The binder covered a largely hydrophobic helix near the N-terminus of its target, a nuclease-like protein from Rhodobacterales. Nothing was measured in a lab: the structures were modelled, and the effect of each change was judged by computation.

Target sequence: MPRRQGIHPGKPGQRVPSMKRFLIPVLLAVAVLSWLRDGGAPHGQATAMSRDNTISGRVARVTDGDTFTLSGQRRPIRVWGLDAPEWNQRGGAAATRALRDLIAGRQLTCRVRDIDRYDRIVGQCFLPDGTDITAWMIRKGVAREYCRFSGGYYGTCGRN

Starting binder: SLEDQARGFSPEQRMVVYMMEAELQRMANEMEAEGVDSAEEKMMYAIIKALLDEFKRLRRAMQ

This is the structural model for those sequences.
């Protein structure tokens, strides 16, 4: 008769490791890099927006299908590479709802691509799982690639 | 760039770079020993390795 001693009393919790144990150290590492870029002082202002800047935050408000705000950020974020119908056009409500359903209340990380003439941050933004929100909105069919700005990055720039 | 600034880091900044590299290396070693199988684990491991590589570049530039 085979013995039933396949139980490993010292390891029952090790079969399902929690990735949460790495979240604080990873966030600390990111904060340290930001701190080092600021010269080791609390510099903390938006004028440090170089071409390599990223910003992160929780979504505070979705304005329409390609514009939203982050908590603590005064400038609105205009979603890079996305051409969504305006709120008052056909499809605008659907695009706005789709973006809100995807991102409302969630943490985003955005790579700043530009500051436009309306003083908005033009950002390529990602959910924590790495989903590019522009790509998702295009695949959902509620918005189109803004090819002049994206240069065809998403691969949906048409003929015509 | 940050790497260009590394030669001018203060002693406190240098200590933080060393400590962060050590922490990230330990985390990567733990994940390698346990196995990196799920999509969530692969994403976290890639993030840790990218951060570790960045701190290694800073340490080397501080020479």
């Amino acid at each position: 008769m085979p013995r039933r001693q396949g139980i490993h009393p010292g390891k029952p919790g090790q079969r399902v490791p929690s990735m949460k144990r790495f979240l604080i150290p990873v966030l600390l590492a990111v904060a340290v890099l930001s701190w080092l870029r600021d010269g080791g002082a609390p510099h903390g202002q938006a004028t440090a927006m170089s071409r390599d800047n990223t910003i992160s935050g929780r979504v505070a408000r979705v304005t329409d299908g390609d514009t939203f705000t982050l908590s603590g950020q005064r400038r609105p974020i205009r979603v890079w590479g996305l051409d969504a119908p305006e709120w008052n056009q056909r499809g605008g409500a659907a695009a706005t709802r789709a973006l809100r359903d995807l991102i409302a209340g969630r943490q985003l990380t955005c790579r700043v691509r530009d500051i436009d003439r309306y003083d908005r941050i033009v950002g390529q933004c990602f959910l924590p799982d790495g989903t590019d929100i522009t790509a998702w909105m295009i695949r959902k069919g509620v918005a189109r690639e803004y090819c002049r700005f994206s240069g065809g990055y998403y691969g949906t720039c048409g003929r015509n | 760039s940050l790497e260009d600034q590394a030669r001018g880091f203060s002693p406190e900044q240098r200590m933080v770079v060393y400590m962060m590299e050590a922490e990230l290396q330990r985390m990567a070693n733990e994940m390698e020993a346990e196995g990196v199988d799920s999509a969530e684990e692969k994403m976290m491991y890639a993030i840790i390795k990218a951060l570790l590589d960045e701190f290694k570049r800073l340490r080397r530039a501080m020479q």

At the outset, the binder's second and third helices lay along that target helix, from M19 to L36. Each variant was built from, and compared with, the current lead, meaning the best design so far.

The first variant changed A to D at position 22 and I to Y at position 48, and was predicted to bind more strongly. Where alanine had made no stable contact, aspartate formed a salt bridge with the target's R111. Tyrosine, in helix 3, kept isoleucine's contact with the target's F22, hydrogen-bonded to its backbone and reached V26. The binder also shifted, meeting the target's F126, D129 and G130. Either mutation could have been responsible, and both were carried forward.

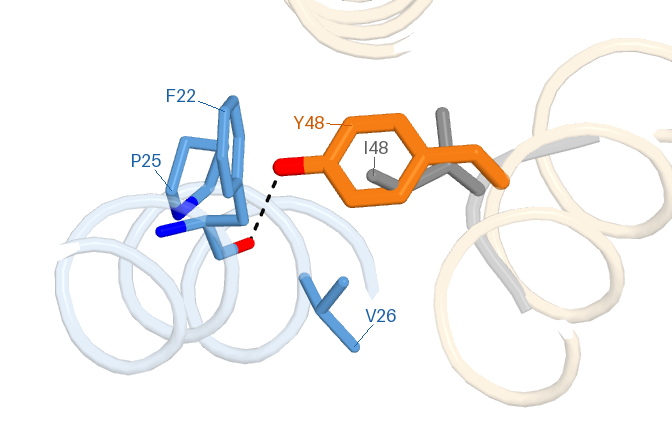
I to Y at position 48 beside the target's F22, P25 and V26, with the old binder laid onto the new pose (old side chain gray, new orange, target residues blue). Throughout, dashed lines are the polar contacts of just the one model drawn; the description keeps to bonds found in a majority of the models.

The predicted effect of Q to E at position 63, the binder's C-terminus, was neutral. Glutamate still touched the target's A135, and added contact with Y154 and a backbone hydrogen bond to R139. Its negative charge sat near the target's D132, however, perhaps cancelling those gains. The lead stayed as it was.

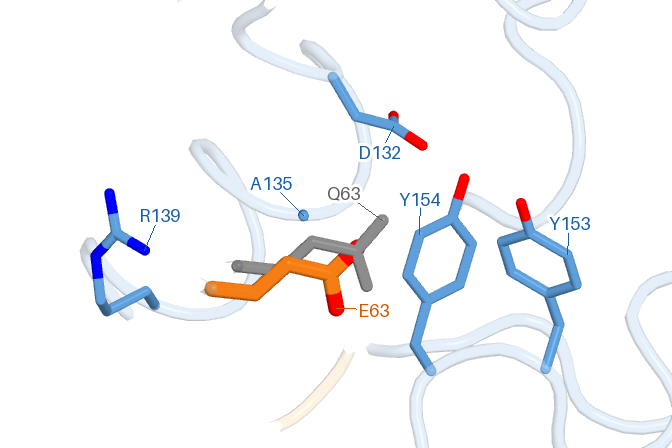
Q to E at position 63, with the target's D132, A135, R139, Y153 and Y154.

With F to Y at position 9 and E to K at position 40, recognition of the target was expected to continue unaltered. Either ring at loop position 9 rested on the target's L36, and either charge at position 40 only grazed its M19. Neither mutation was kept.

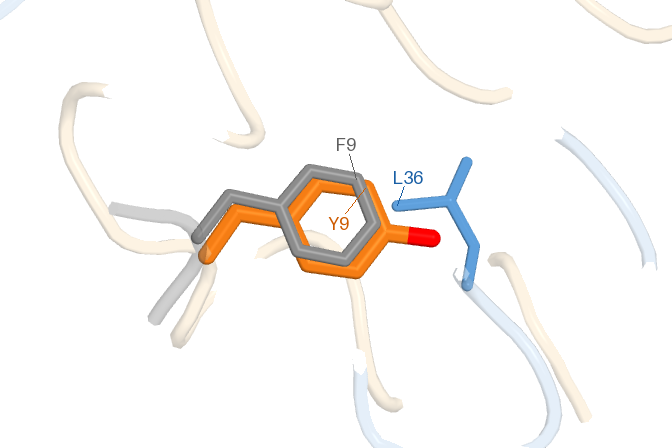
F to Y at position 9, next to the target's L36.

Combining L to A at position 2, R to Y at 14, E to A at 30 and E to R at 34 rendered the binder far weaker in prediction. No reliable pose emerged, so only the old contacts offered clues. The binder's L2 had touched the target's L36 and R37, and its R14 had hydrogen-bonded to the backbone of D129. Both glutamates had formed salt bridges with the target's R21. Removing them and introducing a positive charge plausibly hurt, though no mutation was isolated. The variant was dropped.

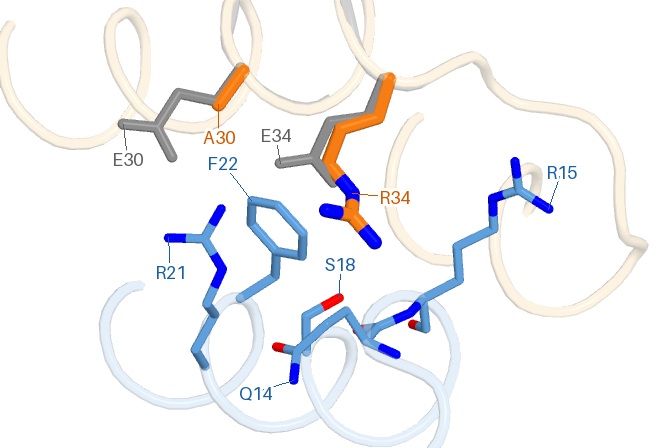
E to R at position 34 and E to A at 30, laid onto the earlier pose near the target's Q14, R15, S18, R21 and F22.

F to Y at position 9, paired with L to I at 58, had a neutral computed effect. The ring again lay against the target's L36, while position 58 only brushed its L33 with either side chain. The lead was retained.

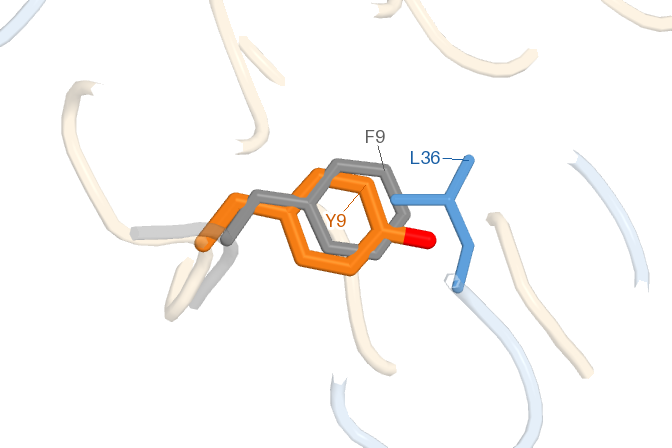
The target's L36 beside F to Y at position 9.

With E to F at position 21, modelled recognition held steady. Glutamate had scarcely reached the target's Y153, and phenylalanine found no lasting partner. The binder shifted, trading contacts at the target's D129 and G130 for others at G40, T109 and C110. This mutation was not adopted.

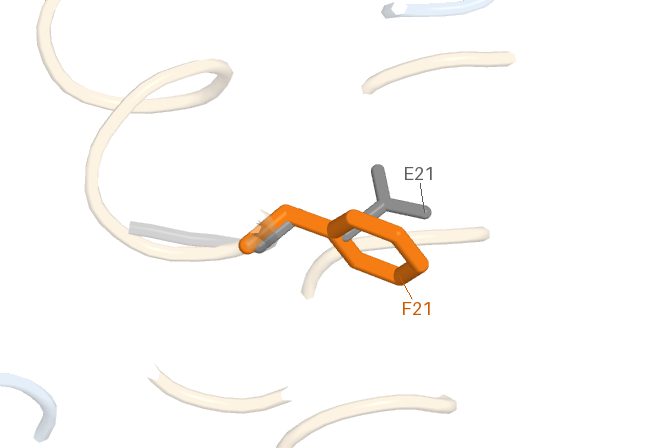
E to F at position 21, with the old binder laid onto the new pose and no target residue close enough to draw.

M to F at position 31 left the binder about equally potent in prediction. The ring kept contact with the target's F22 and added M19, but the binder's M44 lost its contact with F22. The extra bulk seemed merely to redistribute the packing, and methionine stayed.

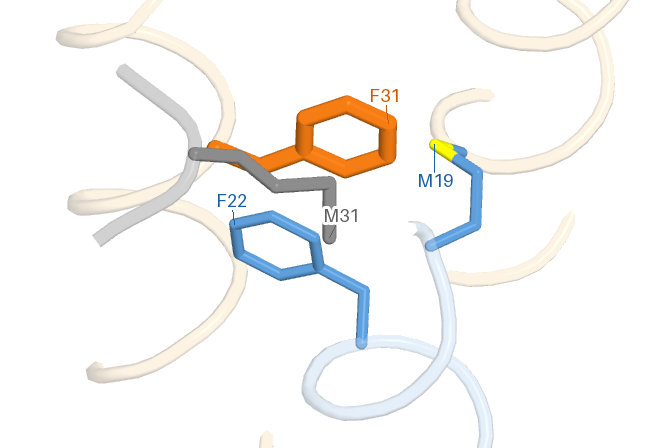
M to F at position 31, with the target's M19 and F22.

The predicted effect of L to I at position 2, F to Y at 9, E to R at 23 and E to L at 34 was negative. Tyrosine still met the target's L36, but isoleucine lost leucine's hold on L36 and R37. The new arginine touched the target's P25 while bringing a like charge near R111, and leucine at 34 gave up the salt bridge to R21. Poorer charge pairing was one likely cause, and the set was discarded.

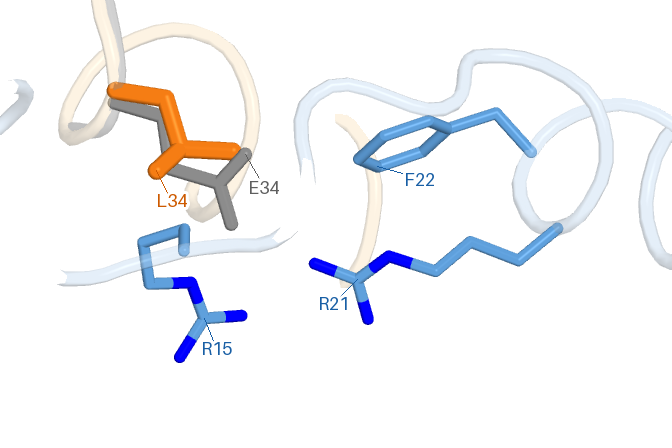
E to L at position 34 near the target's R15, R21 and F22, with the old binder laid onto the new pose.

After M to H at position 27, recognition was expected to stay much the same. Histidine preserved methionine's contacts with the target's F22 and P25 but not R21, while the binder's E30 gained contact with F22. The lead did not change.

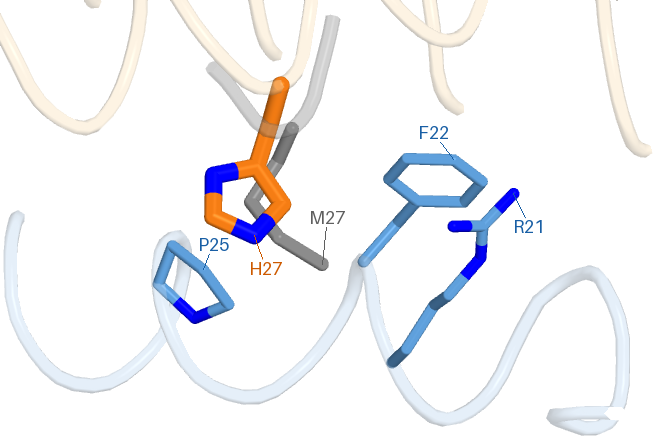
M to H at position 27, facing the target's R21, F22 and P25.

M to Q at position 19 with M to I at 20 made the binder more potent in prediction. Glutamine lay against the target's M49, as methionine had. Isoleucine kept L28 and A29 and also reached V32, so its branched side chain may have fitted this nonpolar face of the target helix better. The mutations were not separated, and both joined the lead.

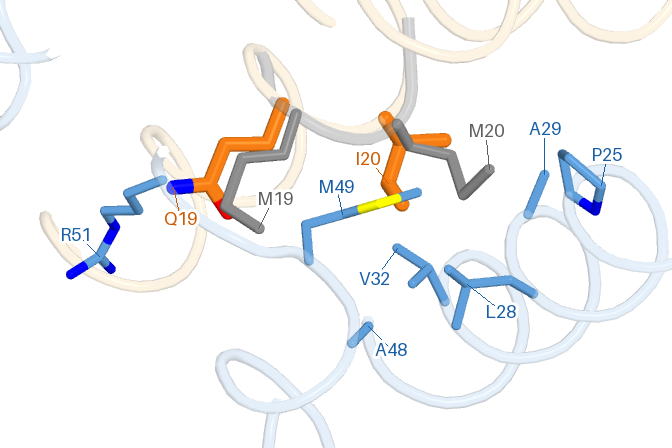
M to I at position 20 and M to Q at 19, with the target's P25, L28, A29, V32, A48, M49 and R51.

The computed effect of M to A at position 27 was positive. Alanine touched only the target's F22, giving up R21, but other binder residues gained: Q19 hydrogen-bonded to the backbone of the target's M49, E30 met F22 and Y48 met P25. Since bulky histidine had brought no benefit here, a small side chain may have let its neighbours settle closer. Alanine was carried forward.

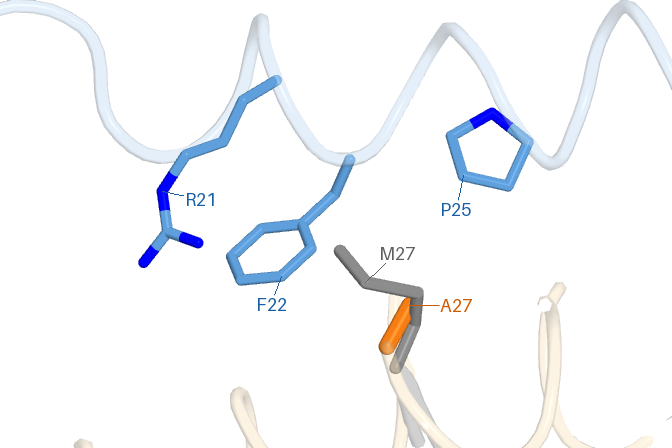
M to A at position 27, with the target's R21, F22 and P25.

With Q to M at position 5 and M to R at 15, recognition was predicted to deteriorate sharply. Position 5 stayed marginal, skimming the target's L36 and now R37. Arginine at 15 hydrogen-bonded to the backbone of the target's P128 but abandoned methionine's packing against F126, and the binder's Y18 lost its bond to G130. The lost nonpolar contact seemed the likelier cause, and neither mutation was kept.

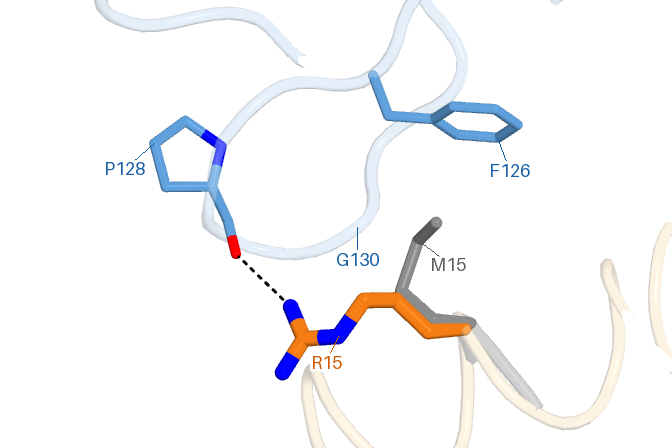
M to R at position 15, by the target's F126, P128 and G130.

F to Y at position 55 left predicted potency about level. The ring still sat on the target's A29, V32 and L33, and tyrosine added a hydrogen bond to the backbone of A29. The binder's Y48 lost contact with P25, possibly offsetting this. The lead kept phenylalanine.

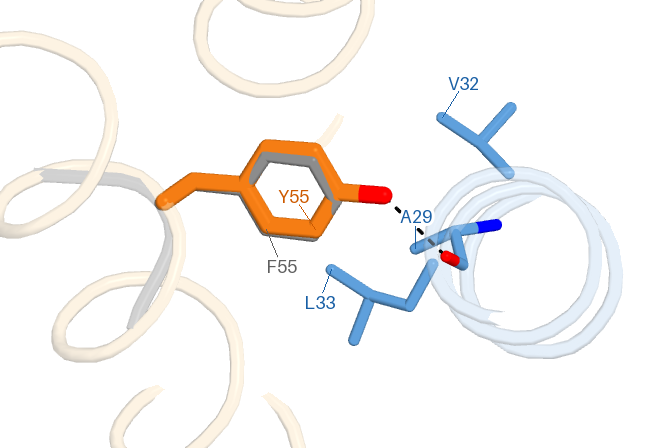
F to Y at position 55, over the target's A29, V32 and L33.

Together, M to A at position 15, Y to L at 18, E to H at 34 and R to E at 60 had a strongly negative computed effect. The binder shifted. Positions 15 and 18 both left the target's F126, and 18 also lost hydrogen bonds to R111 and G130. Histidine touched the target's P17 instead of pairing with R21, and position 60 lost its bonds to the backbone of G152 and Y153. The losses were too widespread to blame on one mutation, and all were discarded.

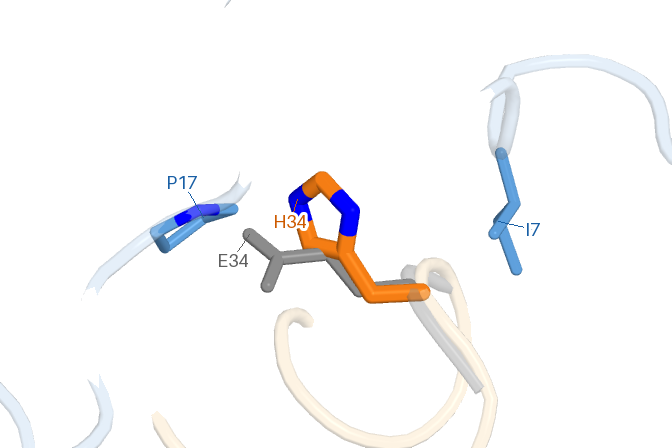
E to H at position 34 near the target's I7 and P17, with the old binder laid onto the new pose.

With Q to L at position 63, modelled recognition deteriorated greatly. Leucine kept the backbone hydrogen bond to the target's R139 and exchanged A135 for Y154. Farther along the interface, the binder's R14 and Y18 lost their bonds to the target's D129 and G130. Glutamate had been tolerated, hinting that this end suited a polar residue, but the local contacts did not explain so large a drop. Glutamine stayed.

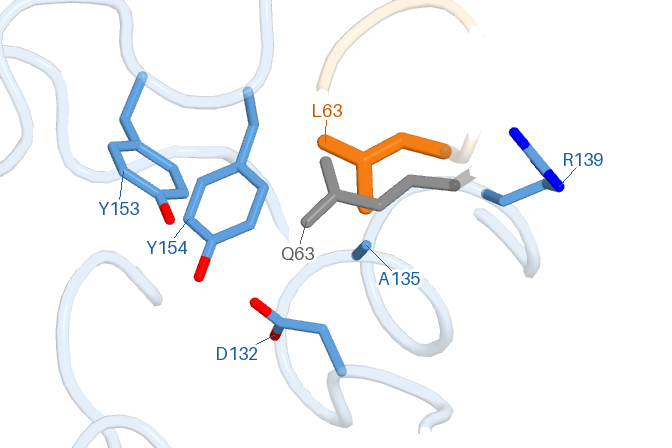
Q to L at position 63, with the target's D132, A135, R139, Y153 and Y154.

R to K at position 14, Y to S at 18, M to L at 31 and F to Y at 55 rendered the binder more potent in prediction. Lysine lay against the target's F126 and hydrogen-bonded to the backbone of G130 rather than D129. Serine gave up F126 and G130, but hydrogen-bonded to the target's R111 and Q124 and touched Y153. Leucine kept the contact with F22, and tyrosine again bonded to A29. That last mutation had been neutral alone, suggesting that the gain came from the others or from the combination. All four entered the lead.

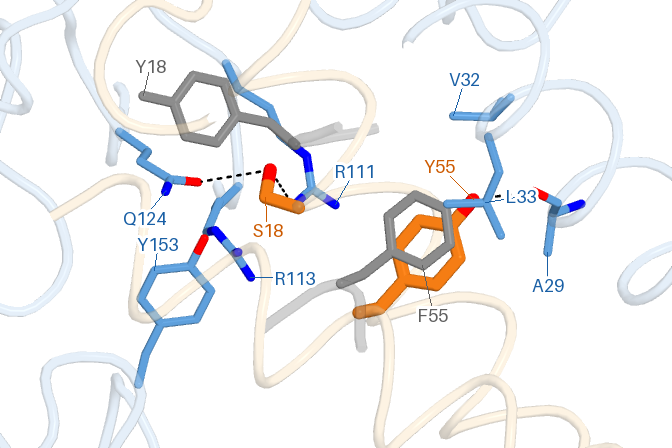
Y to S at position 18 and F to Y at 55, with the target's A29, V32, L33, R111, R113, Q124 and Y153.

The predicted effect of V to L at position 17 with R to M at 59 was strongly negative. Leucine pressed on the target's L36, which valine had only grazed, while methionine lost arginine's packing and hydrogen bond to Y153. The binder shifted, and its S18 parted from the target's R111. Crowding at 17 or the lost polar anchor at 59 could have been responsible, and neither mutation was kept.

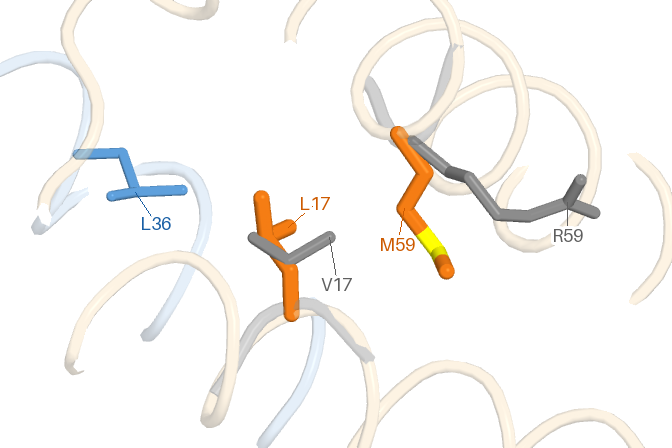
R to M at position 59 and V to L at 17, with the target's L36 and the old binder laid onto the new pose.

The best design overall was the lead that had gained K14, S18, L31 and Y55 on top of D22, Y48, Q19, I20 and A27. It was predicted to bind far better than the starting binder, with a confidently modelled interface.

Final binder: SLEDQARGFSPEQKMVVSQIEDELQRAANELEAEGVDSAEEKMMYAIYKALLDEYKRLRRAMQ

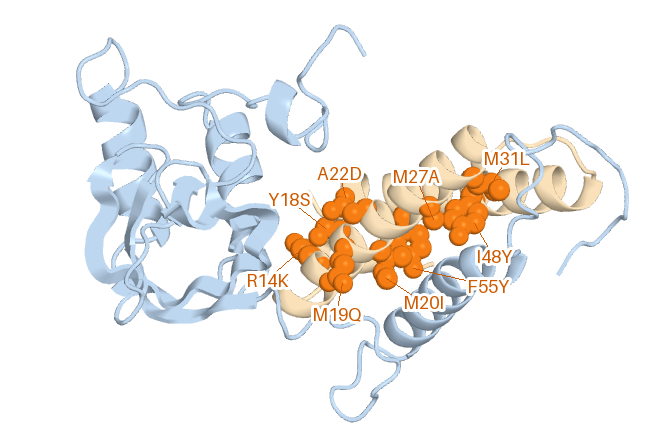
The whole final complex, with the target pale blue, the binder pale orange and side chains that differ from the start as orange spheres.

The predictions favored a nonpolar cradle for the target helix from F22 to L36, supplied by the binder's L2, I20, L31, M44, Y48 and L51, with aromatic rings at 9 and 55 and a small residue at 27. Around it, they favored acidic residues at binder positions 30 and 34 for the target's R21, and at 22 for R111 and R113. The patch around the target's F126 appeared to suit methionine at 15, a basic residue at 14 and a hydrogen-bonding residue at 18. Arginines at 59 and 60 and a polar residue at 63 suited the region from the target's R139 to Y154.

The predictions argued against leucine at binder position 63. More tentatively, since these mutations came in groups, they argued against removing the acids facing the target's R21, placing arginine at binder position 23 near the target's R111, or giving up the binder's L2, M15, R59 or R60.